Designing a nanobody against a DUF6221 family protein

Target, a DUF6221 family protein from Actinomycetes: MDELITFLRERLDEDERVASTAGDGGDCGTWTTTGETVDFDQYEISGFHPSTGAHVARHDPARTLREVEAKKRILDELEGFIAEAEDLPQDERNADKAEGFGILRLMALPYSDHPAYQEEWRP

Starting nanobody, numbered sequentially along the chain: EVQLVESGGGLVQPGGSLRLSCTASGMTSSENIMGWYRQAPGNQRELAATIGGTGLTLYADSVKGRFTISRDKNTVYLQMNSLKPEDTAVYYCHLRLSLSGGGSPDYWGQGTQVTVSS

Predicted starting complex, target first:
């Protein structure tokens, strides 16, 4: 359990750092696309296939930071539930921890190609 | 300062119902988990039911199917149906802040007595 939570926090912190340092920092970094061009706020790059440029612009730093915030809030609540489960009657504690693990395993799936990912976490 | 105001306890016959409510105020964060613990005489305080801001719930097996926890913002409710003498306890409202990194502070109500007896 602690290894999976630690893994997720490390991955989310890394995503936040990369997004925060892109463009003008964490409160900007909205990208747009027109034709073969992506506007990265400070500069434009052309020559994209239009579908590639659309994908790039859709996944800008501003969106990444919103995703990370949402995921950190989910992780914090799940960590709280795991703490609450310790106060269940003795014979119930392990079963209820397994439910929290299911959601954590889904949250980790986007990072399944990371070297520290453990295959037993796969849902 | 966080305050938890509970209500709804009392005396009821076996098979009866009660509804507990608890309103929280003074939190520095809206991210929290609220729930109900209970303590029978001579026993340790145990979790009965809890609910998060996302609506996720957790119940002790002894109350599943009979108790329903629900939440409207900072007010939590426990609908207790099919009450049994073994449900007799002091019920405490509980709030845990959902803070990053674990070790989140928690807060307790004063407790409300629920007595199930003929």
């Amino acid at each position: 359990m602690d290894e999976l939570i630690t893994f997720l926090r490390e991955r989310l912190d890394e995503d936040e750092r990369v997004a925060s340092t892109a463009g003008d920092g964490g409160d900007c970094g909205t990208w747009t696309t027109t034709g073969e061009t992506v506007d990265f706020d400070q500069y434009e790059i052309s020559g994209f296939h239009p579908s590639t440029g659309a994908h790039v612009a859709r996944h800008d730093p501003a969106r990444t930071l919103r995703e990370v915030e949402a995921k950190k809030r989910i992780l914090d609540e799940l960590e709280g539930f795991i703490a609450e489960a310790e106060d269940l009657p003795q014979d119930e504690r392990n079963a209820d921890k397994a439910e929290g693990f299911g959601i954590l395993r889904l949250m980790a799936l986007p990072y399944s190609d990371h070297p520290a990912y453990q295959e037993e976490w796969r849902p | 300062e966080v305050q938890l105001v509970e209500s709804g306890g009392g005396l009821v016959q076996p098979g009866g119902s009660l509804r507990l409510s608890c309103t929280a105020s003074g939190m520095t964060s809206s991210e929290n988990i609220m729930g109900w613990y209970r303590q029978a005489p001579g026993n340790q305080r145990e979790l009965a039911a809890t609910i998060g801001g996302t609506g996720l719930t957790l119940y002790a097996d002894s109350v599943k199917g009979r108790f329903t926890i629900s939440r409207d913002k900072n007010t939590v409710y426990l609908q207790m149906n099919s009450l049994k003498p073994e449900d007799t306890a002091v019920y405490y409202c509980h709030l845990r802040l959902s803070l990053s990194g674990g070790g989140s502070p928690d807060y307790w109500g004063q407790g409300t007595q629920v007595t199930v007896s003929s």

All structures and outcomes here were computed by a model, and none was measured.

Trial 1 made the swaps I33Y in CDR1 and G53V in CDR2, and predicted binding improved. I33 had rested on the target's helical residues E77, G80 and F81. Tyrosine kept those contacts, reached target E84 and hydrogen-bonded to the backbone of E77. V53 only grazed E77, losing the backbone hydrogen bond that glycine had made. The tyrosine, which can both cover a helix and bond to it, was the likelier source of the gain, though the swaps were not separated. This design became the template, the running best on which further swaps were made.

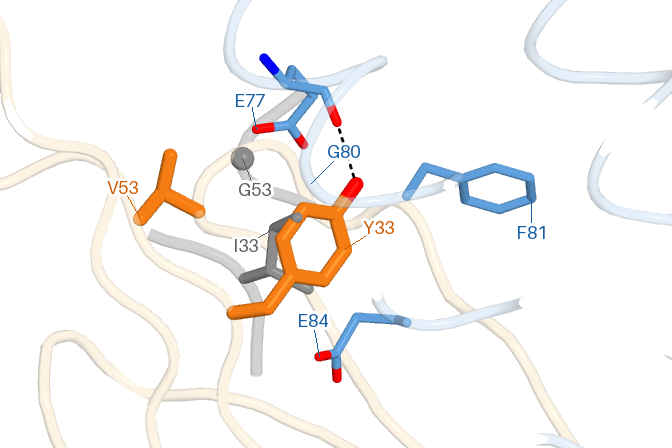
I33Y and G53V beside target E77, G80, F81 and E84, with old side chains in gray, new ones in orange and target residues in blue. Only one of the repeated predictions is pictured each time, with dashes for its possible hydrogen bonds; the description keeps to bonds found in a majority of the models.

Trial 2 combined T54I and L58Y in CDR2, and predicted affinity fell sharply. T54 had hydrogen-bonded to target E77, while L58 had lain against target F81, E84, A85 and D96. The model could not place the variant reliably, so its new contacts were unknown. Isoleucine removed a hydroxyl, and tyrosine may have been too bulky for the leucine's site. The template was kept.

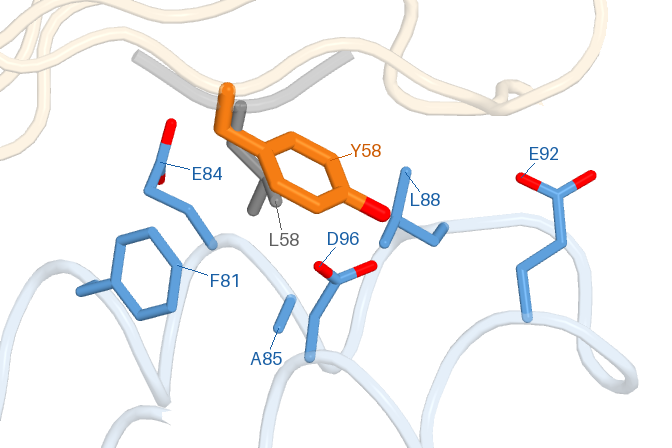
L58Y near target F81, E84, A85 and D96, with the variant laid onto the template's pose.

Trial 3 tried E31R and Y33F in CDR1, giving a far poorer predicted binder with no dependable pose. E31 had formed a salt bridge with target R73, although it also sat near the like-charged target E77. Arginine reversed that charge, and phenylalanine removed the hydroxyl with which Y33 could bond to the target backbone. This trial alone could not say which mattered, and both swaps were dropped.

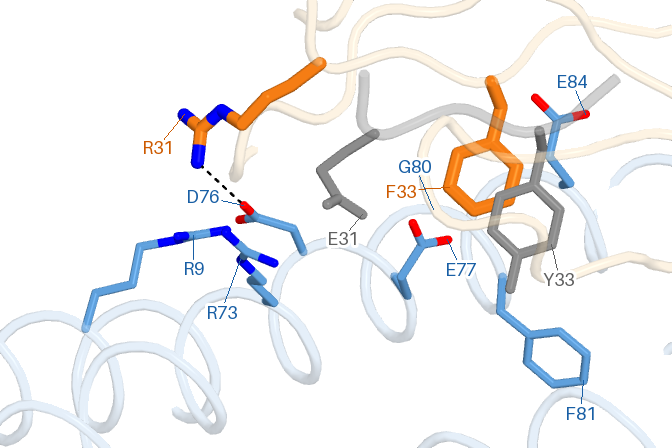
Y33F and E31R with target R73, D76, E77, G80 and F81.

Trial 4 paired E31R with S98Y in CDR3, and the pair was predicted to stabilize the complex. R31 gave up the salt bridge to target R73 and bridged to target D76 and E79 instead, despite coming near the target's positive R9. S98 had hardly reached D76, whereas Y98 lay over target G80 and A83 and hydrogen-bonded to target E84. Such small residues leave room on a helix for a ring. Y33 also gained a bond to the backbone of target F81. Both swaps entered the template. Since arginine was acceptable here, Y33F became the stronger suspect in trial 3.

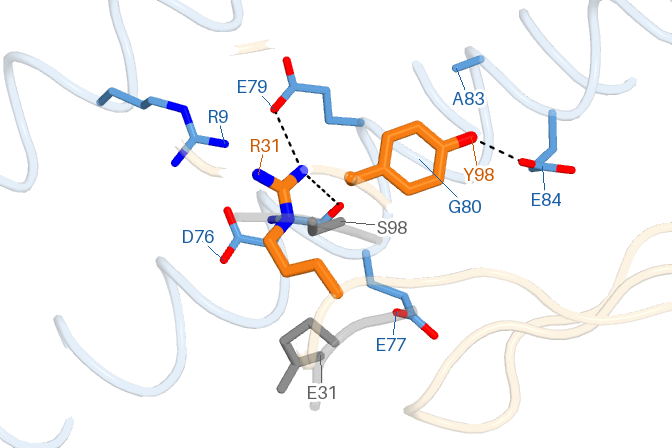
E31R and S98Y with target R9, D76, E79, G80, A83 and E84.

Trial 5 introduced T54Y in CDR2 and R96Y in CDR3, and predicted binding was reduced. Y54 lost threonine's side-chain bond to target E77 but kept the backbone bond, and it added packing and a hydrogen bond with target R73. Y96 rested on target A83 and E84, but could not replace the salt bridges from R96 to target E84 and D87. Losing a positive charge beside these acids was the more plausible cost. Neither swap was kept.

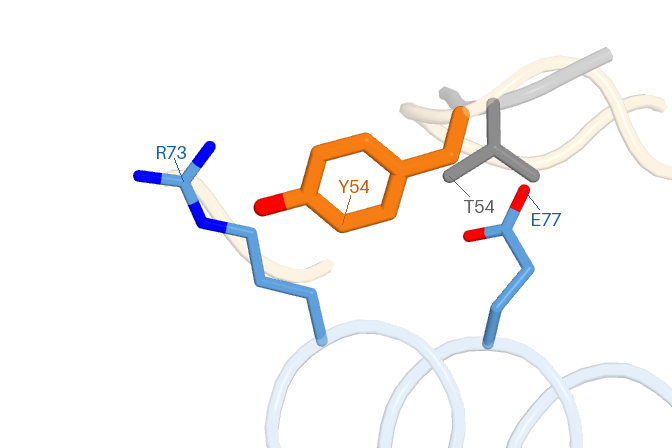
T54Y beside target R73 and E77.

Trial 6 made G52A and L56R in CDR2, leaving the nanobody much less likely to bind, by the model. G52 had only brushed target E77, and L56 had packed against target E77 and F81. No reliable pose emerged. Arginine might seem suited to an acidic target, but here it replaced a hydrophobic partner for a phenylalanine ring. The added methyl at 52 could also have strained the loop. The template stood.

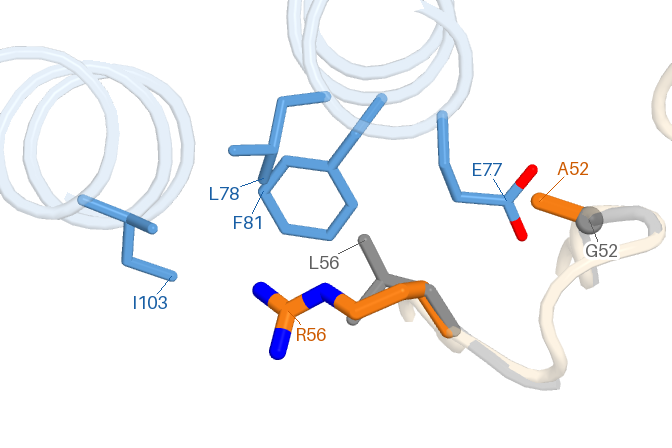
L56R and G52A near target E77, L78 and F81, with the variant laid onto the template's pose.

In trial 7, L58H and Y98H were predicted to destabilize the complex severely, and were discarded. The model found no convincing arrangement for the chains. Histidine is more polar than leucine and probably suited the surface of target F81 and A85 less well. At 98, its shorter ring may have been unable both to cover target G80 and A83 and to reach target E84 as tyrosine had.

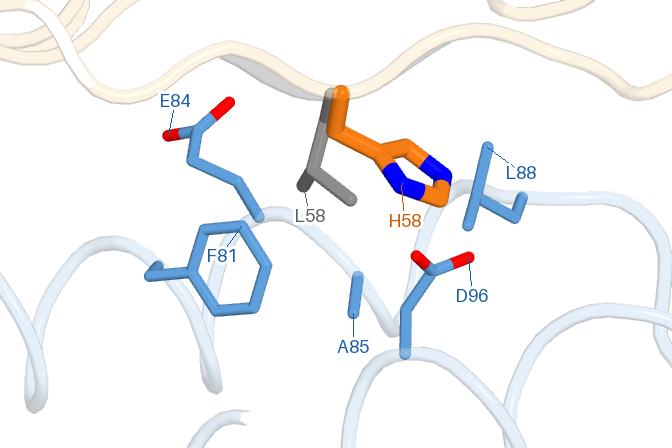
L58H near target F81, E84, A85 and D96, with the variant laid onto the template's pose.

Trial 8 tested Y59H in CDR2 with Y98L, and predicted affinity fell. Position 59 stayed peripheral, with tyrosine grazing target L88 and histidine grazing target L88 and E92. L98 shifted to target D76 and E77, abandoning the packing on target G80 and A83 and the hydrogen bond to target E84. R31 also lost its bridge to target E79, and Y33 its bond to the backbone of target F81. These changes pointed to Y98L as the main cost, and the template kept both tyrosines.

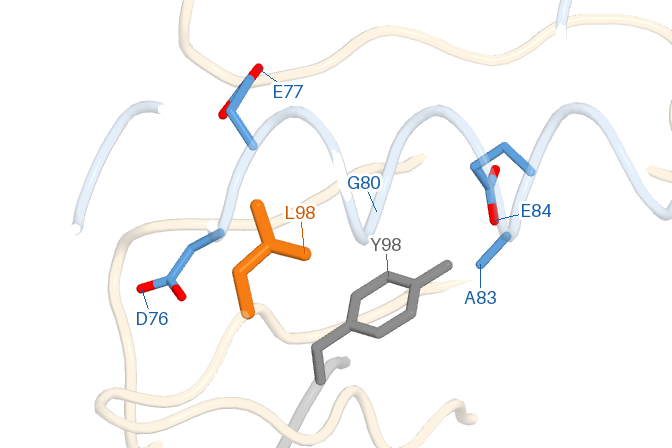
Y98L with target D76, E77, G80, A83 and E84.

Trial 9 brought together Y33L and R96K, and predicted binding was greatly reduced, with no trustworthy pose. Leucine could not reproduce the hydrogen bonds from Y33 to the backbone of target E77 and F81. Lysine preserved the charge at 96, but lacked the broad guanidinium group that helps arginine engage neighboring acids such as target E84 and D87. Either loss could have mattered, and neither swap was retained.

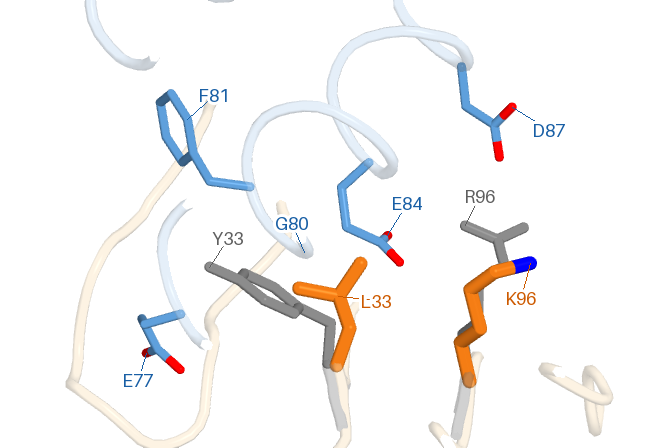
Y33L and R96K near target E77, F81, E84 and D87, with the variant laid onto the template's pose.

Trial 10 used Y33T with R96K and gave a much poorer predicted binder, again without a settled pose. Threonine offered a hydroxyl, but on a side chain probably too short to reach the target backbone or cover target G80 and F81 as Y33 had. Because R96K was present again, the effect of position 33 could not be isolated. The template was unchanged.

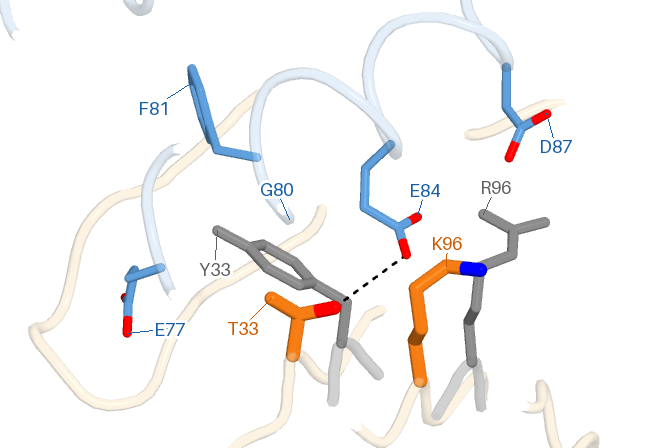
Y33T and R96K with target E77, G80, F81, E84 and D87.

Trial 11 combined L58H and Y59L, and predicted affinity dropped steeply. The model could not position this variant with confidence, and it was set aside. Y59 had made only glancing contact with target L88, while L58 had been closely engaged with target F81, E84, A85 and D96. Together with trial 7, this suggested that histidine fitted poorly at 58, although Y59 might also have supported the nanobody's own fold.

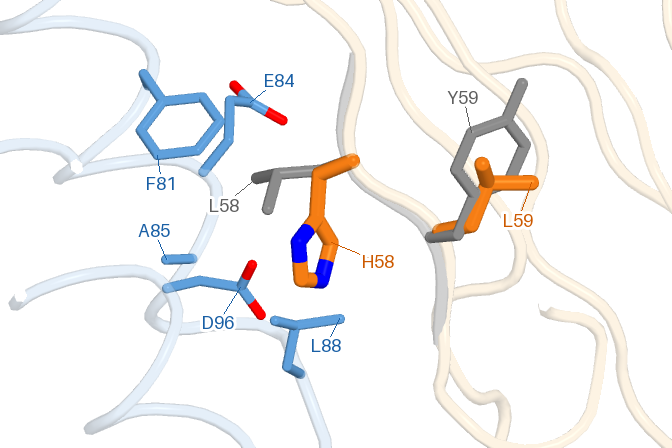
L58H beside target F81, A85, L88 and D96, with the variant laid onto the template's pose.

Trial 12 placed phenylalanine at two sites, Y33F and L58F, and the design was far less likely to bind, by the model. No reliable complex was obtained. F33 had a ring for packing but no hydroxyl for the backbone of target E77 and F81. F58 remained hydrophobic, but a rigid ring may not have fitted where branched leucine had met target F81 and A85. Both swaps were dropped.

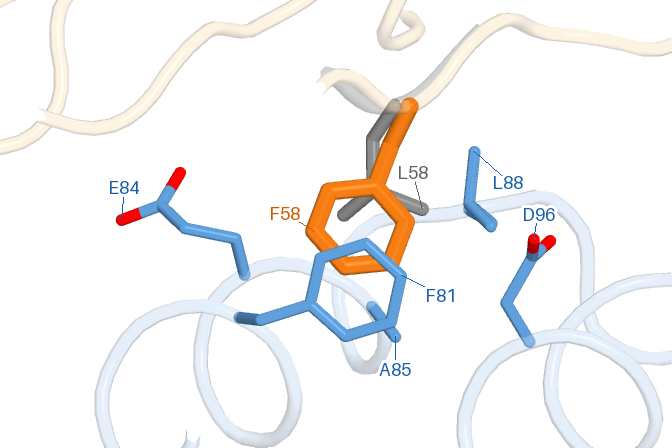
L58F near target F81, E84, A85 and D96, with the variant laid onto the template's pose.

Trial 13 made L56A with H94Y in CDR3, a pair predicted to destabilize the complex greatly. The pose was uncertain, and the template stayed. Alanine removed most of the side chain that had lain against target E77 and F81. H94 had scarcely touched target E84, so little direct contact was at stake there, but the larger tyrosine could have crowded its neighbors.

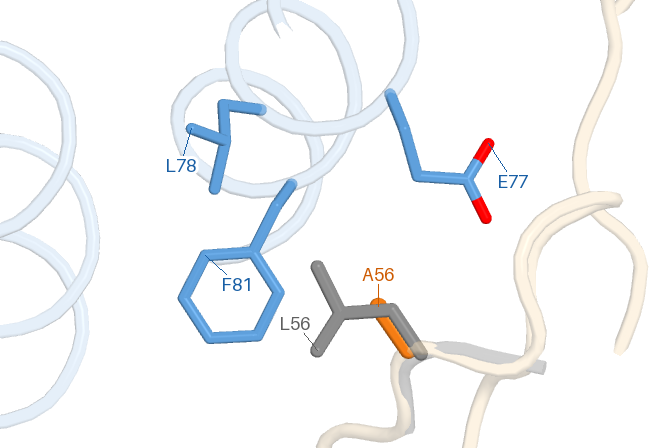
L56A near target E77, L78 and F81, with the variant laid onto the template's pose.

Trial 14 tried L56S and Y59E, and predicted binding was sharply reduced, with no credible pose. Small, polar serine was an unlikely substitute for leucine against target F81, and E59, replacing a tyrosine at the edge of the interface, added negative charge near an acidic target surface. Neither was kept. Arginine, alanine and serine at 56 had now each accompanied a large loss, which suggested a need for hydrophobic bulk there.

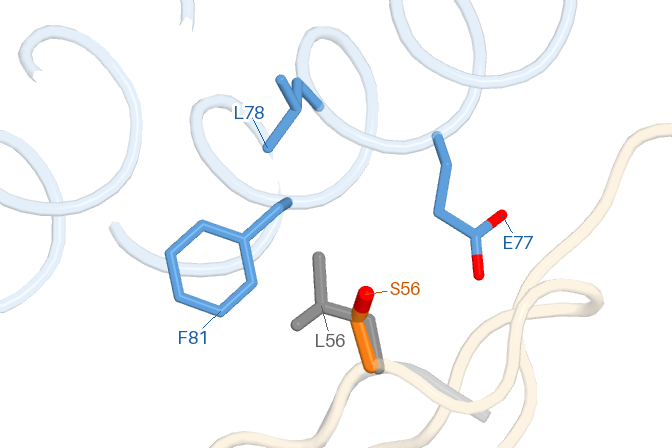
L56S beside target E77, L78 and F81, with the variant laid onto the template's pose.

Trial 15 introduced L58R and H94K, and predicted affinity fell a long way. R58 packed on target F81, A85, L88 and D96, bonded to the backbone of F81 and formed a salt bridge with D96, though it lost leucine's contact with target E84. K94 bridged to target E84 and D87, where histidine had made almost no contact. These attractive contacts did not explain the outcome. Burying charges is costly, and K94 may have competed with the nanobody's own R96 for the same acids. The template was retained.

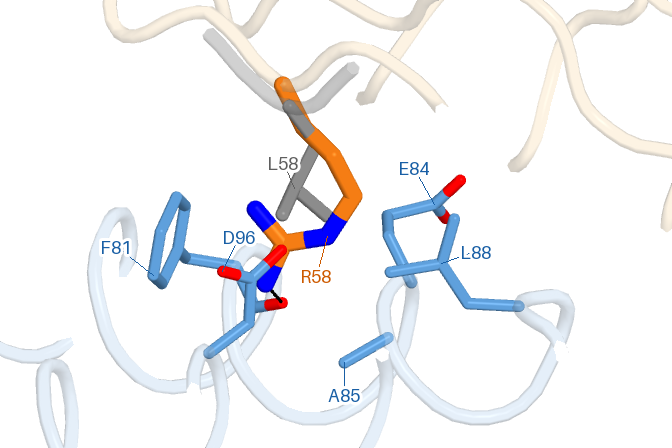
L58R with target F81, E84, A85, L88 and D96.

Trial 16 paired T28D in CDR1 with T54L, and gave a better predicted binder. Position 28 had no lasting target contact before or after. L54 gave up threonine's side-chain hydrogen bond to target E77, kept the backbone bond and packed against both E77 and target R73, whose long side chains offer nonpolar stretches. The nanobody's L56 also gained a backbone bond to E77. The contacts favored T54L as the cause, though an indirect effect of D28 remained possible. The hydroxyl at 54 thus appeared dispensable, which shifted suspicion toward L58Y in trial 2 and R96Y in trial 5. This design became the template.

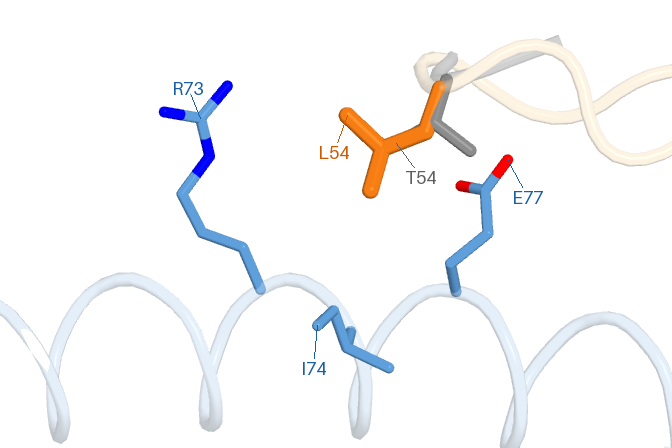
T54L beside target R73, I74 and E77.

Trial 17 made L58F and R96K, and predicted binding was greatly reduced. The model gave no dependable pose, and the template stood. Both swaps preserved general character, one hydrophobic and one positive, but changed the shapes that had met target F81 and A85 at position 58 and target E84 and D87 at position 96. Shape probably mattered at one or both sites.

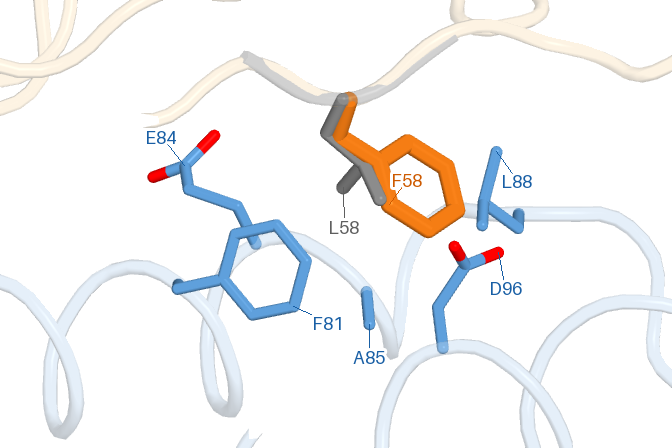
L58F beside target F81, E84, A85 and D96, with the variant laid onto the template's pose.

The best design overall came from trial 16 and carried T28D, E31R, I33Y, G53V, T54L and S98Y. It was a far better predicted binder than the starting nanobody, and its interface was modelled with confidence.

Final nanobody: EVQLVESGGGLVQPGGSLRLSCTASGMDSSRNYMGWYRQAPGNQRELAATIGVLGLTLYADSVKGRFTISRDKNTVYLQMNSLKPEDTAVYYCHLRLYLSGGGSPDYWGQGTQVTVSS

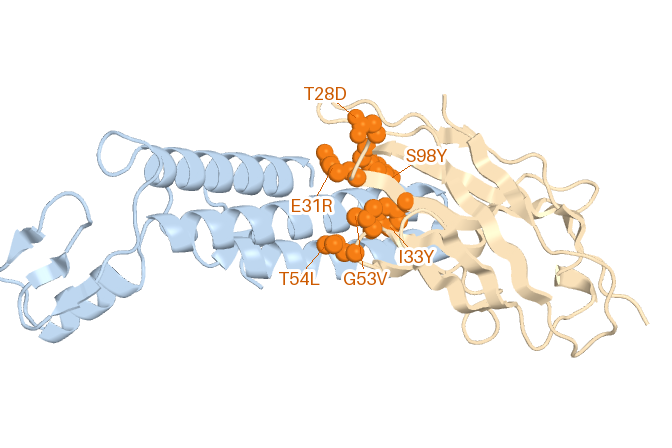
The final complex, with the target in pale blue, the nanobody in pale orange and side chains that differ from the start as orange spheres.

The predictions favored a binder that covered the target's helical surface from R73 to D87. Tyrosines at nanobody positions 33 and 98 lay over the space around target G80, with Y33 bonding to the target backbone and Y98 to target E84. Arginine at 31 met target D76 and E79, and arginine at 96 met target E84 and D87. Leucines at 56 and 58 covered target F81, while leucine at 54 packed on target R73 and E77 and the CDR2 backbone hydrogen-bonded to E77. Framework residues Y37, L47 and D61 extended the interface to target D87, L88 and E92.

The predictions disfavored losing either the ring or the hydroxyl at 33, replacing Y98 with leucine or histidine, putting small or charged residues at 56, putting rings or arginine at 58, and exchanging R96 even for lysine. Because swaps always came in pairs, these preferences were inferences from recurring patterns. Positive charge was favored at particular sites on this acidic surface, but extra salt bridges alone did not ensure better predicted binding.